Sequence edits in an antibody Fv designed against a Vibrio WGR domain-containing protein

This site on a WGR domain-containing protein from Vibrio posed a mixed chemical problem. An antibody Fv had to cover both a helical surface, where charged side chains lay among hydrophobic ones, and strands offering aromatic rings and exposed backbone. All structures and outcomes described here were computed, and none was measured.

Target sequence: MPRSDLDGLDISTIKFKMYHCNDNGSNKLWGYTCLGADTLVVYGAKGQKLNFYRKTHQSELLARNYIDKKVKEKMKKQYQFTQINCFSKNELRFATP

Starting Fv: VH: QVQLVQSGAEVKKPGASVKVSCKAFGYTFTSDLIHWVRQAPGQGLEWVGWIFSSDPWTNYAQKFQGRVTMTRDTSISTAYMELSRLRSDDTAVYYCARQELLGLGGFIWGQGTMVTVSS VL: DIQMTQSPSSVSASVGDRVTIACRASESIGSAVNWYQQRPGKAPQLLIYAASFLASGVPSRFSGSGSGTDFTLTINSLQPEDFATYYCQQEYSGRYTFGGGTKLEIK

In silico complex, binder last:
Amino acid sequence: MPRSDLDGLDISTIKFKMYHCNDNGSNKLWGYTCLGADTLVVYGAKGQKLNFYRKTHQSELLARNYIDKKVKEKMKKQYQFTQINCFSKNELRFATP
Amino acid sequence: QVQLVQSGAEVKKPGASVKVSCKAFGYTFTSDLIHWVRQAPGQGLEWVGWIFSSDPWTNYAQKFQGRVTMTRDTSISTAYMELSRLRSDDTAVYYCARQELLGLGGFIWGQGTMVTVSS
Amino acid sequence: DIQMTQSPSSVSASVGDRVTIACRASESIGSAVNWYQQRPGKAPQLLIYAASFLASGVPSRFSGSGSGTDFTLTINSLQPEDFATYYCQQEYSGRYTFGGGTKLEIK
């Protein structure tokens, strides 16, 4: 478990805005939240552990612009908002440092 | 404090066009959806469409496709809705509403603009 | 587009009553439902987002529940200021639709 991904975070309290896309019978999930200059993203197949990543930007404005672009991309790919969700660590797959 | 202030009431004849403005205060007009929702007298809410505040990407309700155009001017934090080929059943209060993409759900609404279409 | 069928169209109730308003989506939409309160002559205001989350500043007597196709708004211990029309709204498709509304009248 890479410490930098979770440093200063209580992941179980973080609300992710979740989107769903049914791509030829394959259920894809994508979700995000912004915390200051950080963007946190979860993604993967429904029913599997979701991949998690954290990206720190030079400013809160840059973080907002980055995720705004990603949300637009997902909406153009027919991802649809489904729920707000919190995750336990056991539900997520973290990148190695 | 976030506020949306809309242009004043309009009276139009059938066949004309109307353009309603929605000016935002208290935040940067760059990272939200601006929705337009109308309400005929005594009736419910009807979604007309949205535009991204940061670019001209739009999505319109099928009923209004071909008659509605939504635009924005980010330099003055203002969104616009133009409805053409007006008919009497377009008489309604037209609301703009902000949807914050990056936070909690829900809309912050303008005060509404009455558009009356009559002969 | 996704149809949102709201019931009842109106209800009369007394202060202190519990009121439940239903909304049904024409297809499964997860929890992508918002609830709004509209007082006479005013713009709507958000009560509930994502089916069950209370918006900031909304009294705890309001609650929402449901997922899939069936959703409810509940008002516990009705107060005089709750006299208004209530709307559900789906946010699932990116082509938003509202329920027909429920007018709550206080006896």

Numbering is sequential along each chain, and binder residues are labelled heavy or light. Initially, heavy CDR-H2 lay against the helical surface, CDR-H3 reached both helix and strand, and the light chain covered the strands around target Q80 to I84. Each mutant was compared with the parent sequence, meaning the best design at that point.

Light I29V/A32I was predicted to result in a loss of binding. In CDR-L1, position 29 only grazed target T82 with either side chain. Light I32 kept the alanine's packing against target F81 and T82 and added Q83, but lost the backbone hydrogen bond to T82. The larger side chain may have displaced the loop, although neither edit was tested alone.

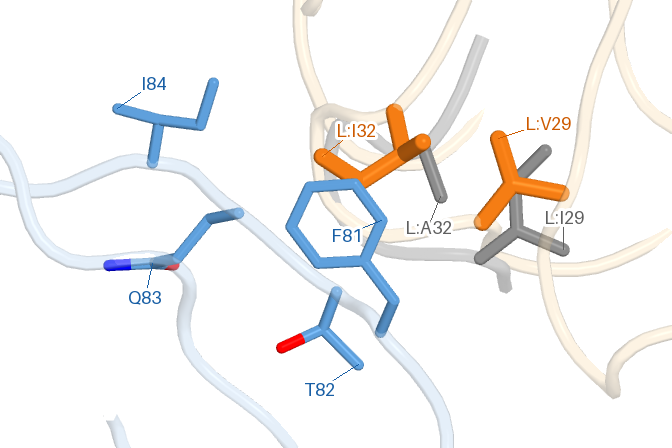
Light I29V/A32I near target F81, T82 and Q83, with old side chains gray, new ones orange and target residues blue. Dashes in these pictures mark polar contacts in a single prediction; some don't hold up in repeat predictions, and the text doesn't count them.

For the heavy L102W/light A50K mutant, predicted binding strength shrank sharply. In the parent sequence, heavy L102 of CDR-H3 rested against target Y32, R64 and I67, and light A50 of CDR-L2 against target I84. The mutant could not be placed reliably, so excess bulk and a charge beside a hydrophobic residue both remained possible causes.

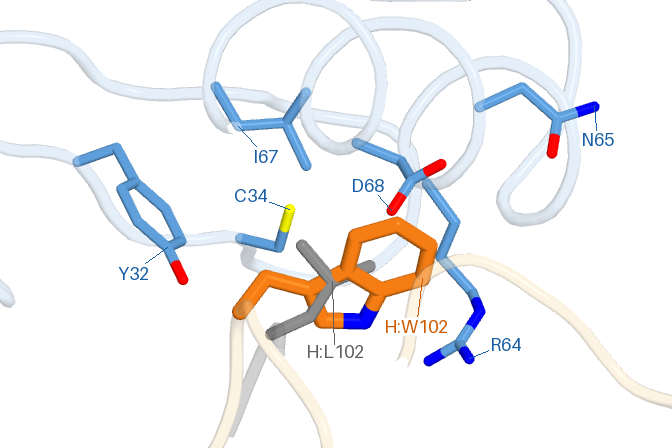
Heavy L102W laid onto the parent pose, near target Y32, R64 and I67.

Binding was modelled for heavy S31A, which neither helped nor hurt appreciably. This CDR-H1 serine had brushed target R64 and D68, and alanine settled against D68. The hydroxyl apparently contributed little at this stage, and the edit was not kept.

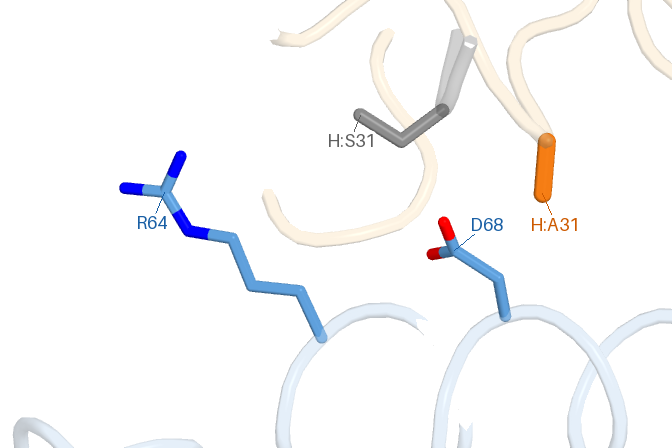
Heavy S31A beside target R64 and D68.

Had the binder taken on light E91W, the expected result would have been a large loss of binding. The CDR-L3 glutamate had formed a salt bridge with target K17 and lain against F81. No dependable pose emerged for tryptophan, which removed the charge and may have been too large for the space.

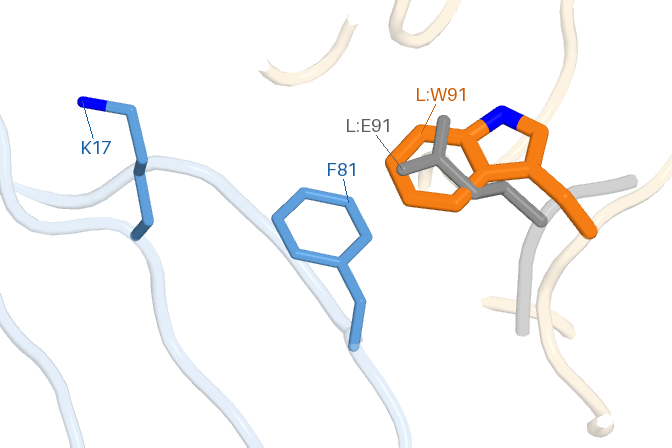
Light E91W beside target K17 and F81.

For the light A32H mutant, computed binding strength fell steeply. Alanine had fitted against target F81 and T82 while its backbone bonded to that of T82. The mutant's placement was uncertain, but an imidazole ring plausibly could not fit where the two backbones approached so closely.

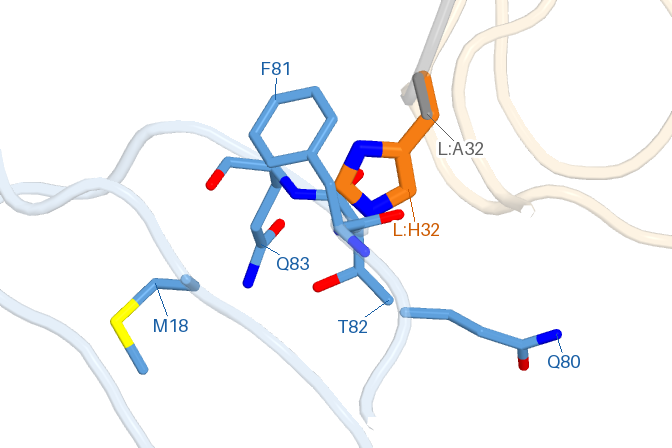
Light A32H laid onto the parent pose, near target Q80, F81, T82 and Q83.

Binding was predicted for light A32I/E91Y, which hurt it severely and left no trustworthy pose. Both original residues had touched target F81, and both replacements were larger. Crowding around that ring would be consistent with the earlier mutants at these positions.

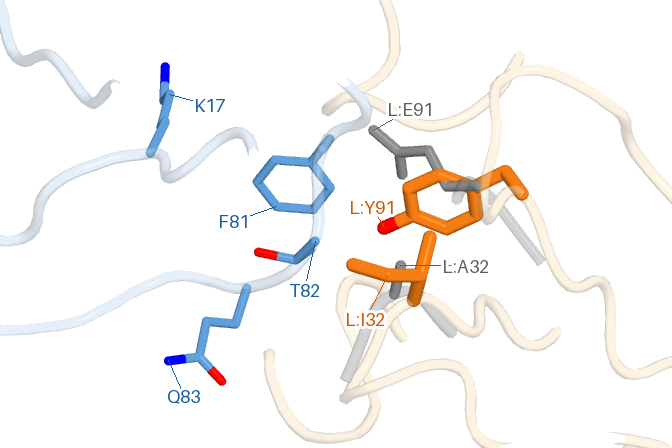
Light A32I/E91Y near target K17, F81 and T82.

Heavy F52K/light S93H was expected to bring a large loss of binding. Heavy F52 in CDR-H2 had leaned on target K72 and M75, whereas light S93 in CDR-L3 scarcely reached target Q80. A lysine facing target K72 could be repelled, but the new contacts were unresolved and the edits were not separated.

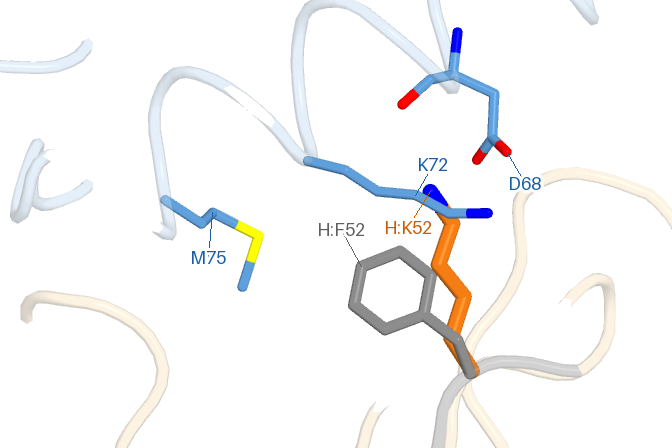
Heavy F52K laid onto the parent pose, near target D68, K72 and M75.

For the heavy P56D/light G94L mutant, predicted binding strength grew, and both edits entered the parent sequence. Light G94 in CDR-L3 had made no lasting contact, while leucine reached target M75, a suitable hydrophobic partner. Heavy position 56 in CDR-H2 had no stable contact before or after, though an acid might have complemented the lysine-rich helix from a distance. Neither edit could be credited alone. The gain came despite the loss of heavy F52's contact with target M75 and of light E91's salt bridge to target K17, suggesting that this bridge was dispensable.

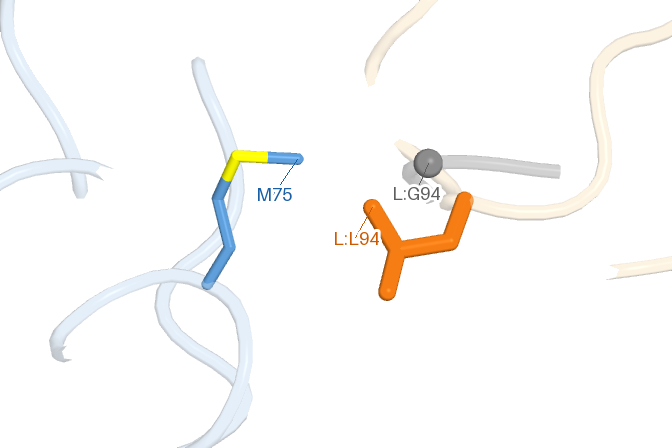
Light G94L beside target M75.

Binding was computed for heavy D55R, which hurt it greatly. The CDR-H2 aspartate had formed a salt bridge with target K72, whereas arginine lay against target K76, bringing positive charges together. Exchanging attraction for repulsion was the likely cause.

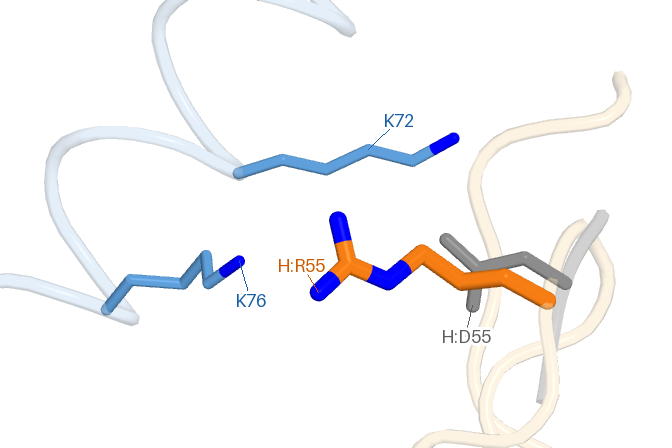
Heavy D55R beside target K72 and K76.

Had the binder acquired heavy W57R/light S31G, the predicted result would have been a severe loss of binding. Heavy W57 in CDR-H2 had covered target K72, M75 and K76, and light S31 in CDR-L1 had bonded backbone to backbone with target T82 and touched Q83. The mutant had no convincing pose. Arginine may have been repelled by the lysines, and glycine may have loosened the light-chain loop.

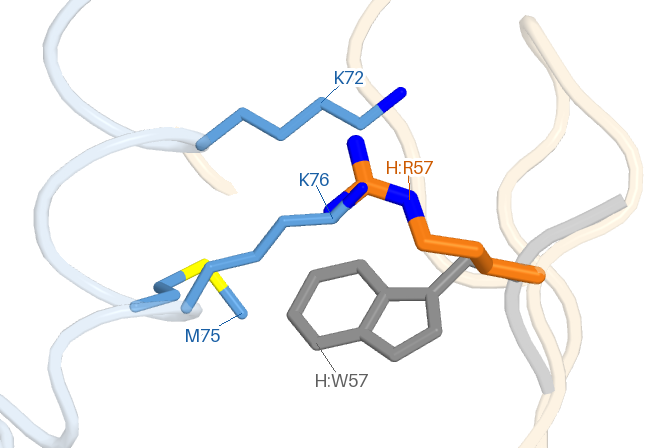
Heavy W57R laid onto the parent pose, near target K72, M75 and K76.

For the light G30L/S93G mutant, modelled binding strength declined. In CDR-L1, leucine packed against target T82, which glycine had only skimmed. Light G93 made a faint contact with target Q80 that serine lacked in this parent, and heavy F52 regained target M75. These contacts did not explain the decline.

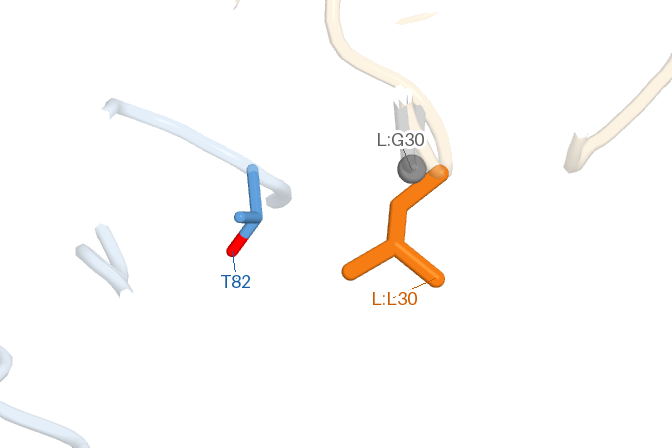
Light G30L beside target T82.

Binding was predicted for light G30Y, which helped, and the edit was carried forward. Tyrosine turned a marginal contact with target T82 into packing against both T82 and H20. Leucine had reached only T82, so an aromatic ring able to meet the histidine probably mattered, although the leucine mutant had carried a second edit.

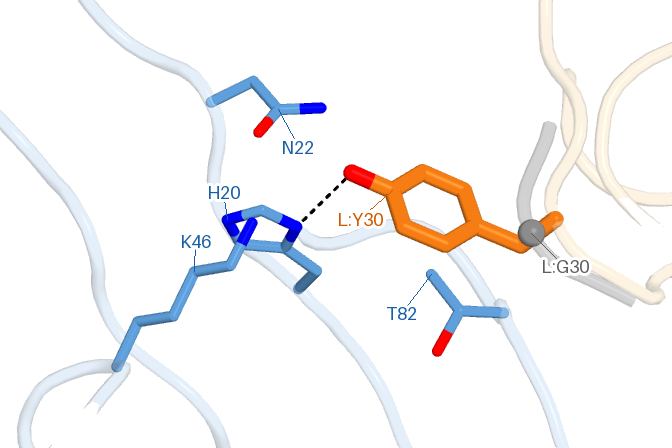
Light G30Y among target H20, N22, K46 and T82.

Heavy F52W was computed to bring an improvement in binding and joined the parent sequence. Tryptophan kept the phenylalanine's contacts with target K72 and M75, extended to V71 and D68, and formed a hydrogen bond with D68. The broader ring and its NH donor appeared to suit this partly hydrophobic, partly charged patch. New hydrogen bonds also linked heavy S54 to target D68, heavy S31 to the backbone of target R64, and the backbone of heavy L101 to target K17.

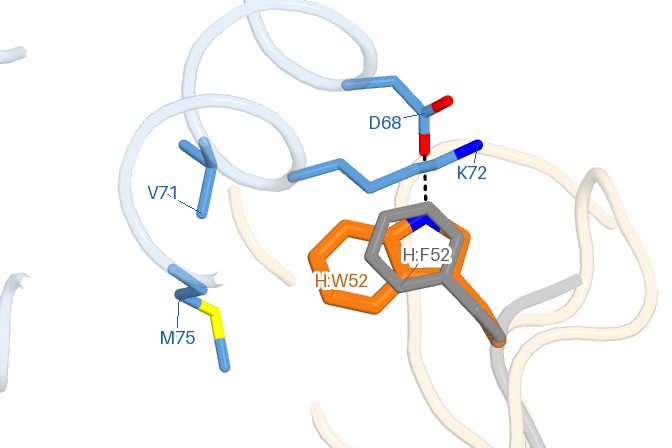
Heavy F52W among target D68, V71, K72 and M75.

For the light Y30G/S31N mutant, expected binding strength dropped sharply, and no reliable pose was found. The reversion removed a tyrosine that by then formed a hydrogen bond with target H20 and rested on T82. Because earlier designs had tolerated glycine there, asparagine may have added to the damage by disturbing the backbone pairing of light position 31 with target T82.

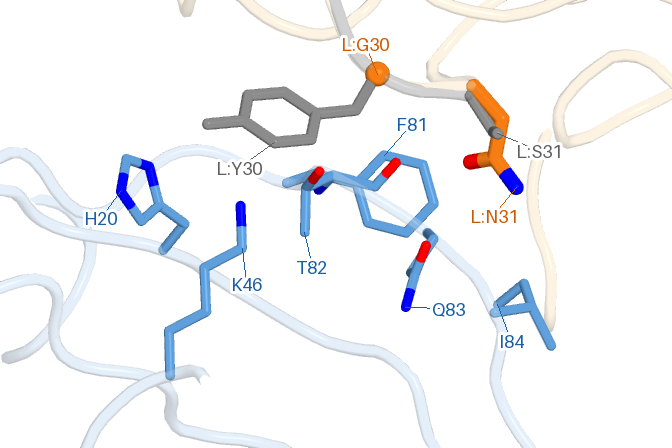
Light Y30G/S31N near target H20, T82 and Q83.

Binding was modelled for heavy L104D/light Y92Q, which hurt it. Heavy L104 in CDR-H3 had lain against target K15 and I84, while aspartate only brushed K17. In CDR-L3, glutamine still touched target Q80 but lost the tyrosine's hydrogen bond to it and the packing against T82. Either loss of nonpolar surface could have contributed.

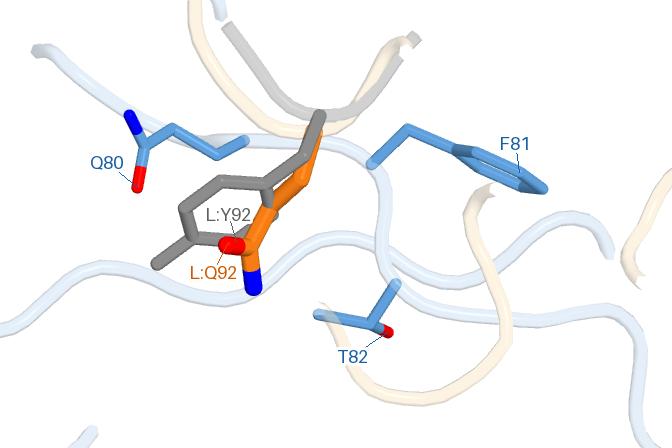
Light Y92Q beside target Q80, F81 and T82.

The best design overall carried heavy F52W/P56D and light G30Y/G94L. It was predicted to bind far better than the starting Fv, with a confidently modelled interface.

Final Fv: VH: QVQLVQSGAEVKKPGASVKVSCKAFGYTFTSDLIHWVRQAPGQGLEWVGWIWSSDDWTNYAQKFQGRVTMTRDTSISTAYMELSRLRSDDTAVYYCARQELLGLGGFIWGQGTMVTVSS VL: DIQMTQSPSSVSASVGDRVTIACRASESIYSAVNWYQQRPGKAPQLLIYAASFLASGVPSRFSGSGSGTDFTLTINSLQPEDFATYYCQQEYSLRYTFGGGTKLEIK

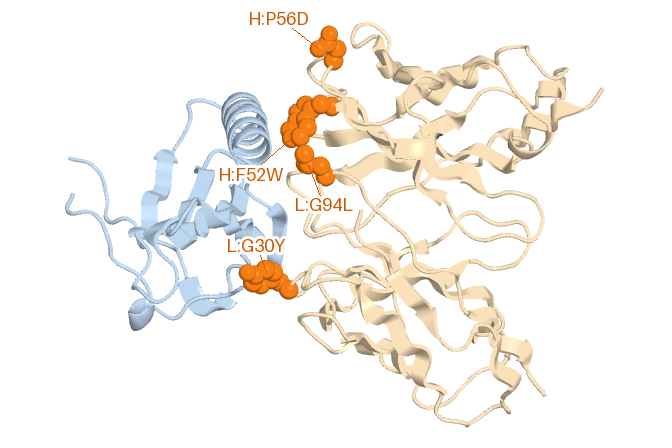
The final complex, with the target pale blue, the binder pale orange and side chains that differ from the start as orange spheres.

On the helical surface, the predictions favored tryptophan at heavy 52, bonded to target D68, and an acid at heavy 55, paired with target K72. With less direct support, they favored tryptophan at heavy 57 and leucine at light 94 around target M75, and leucines at heavy 102 and 104 against target I67 and I84, respectively. Every mutant that added a positive charge to CDR-H2 fared much worse.

Along the strands, the predictions favored tyrosine at light 30 to reach target H20, a small residue at light 32 and, more tentatively, serine at light 31 and tyrosine at light 92. They argued against bulky replacements at light 32 and 91 beside target F81, and against edits likely to disturb the backbone pairing of CDR-L1 with target T82.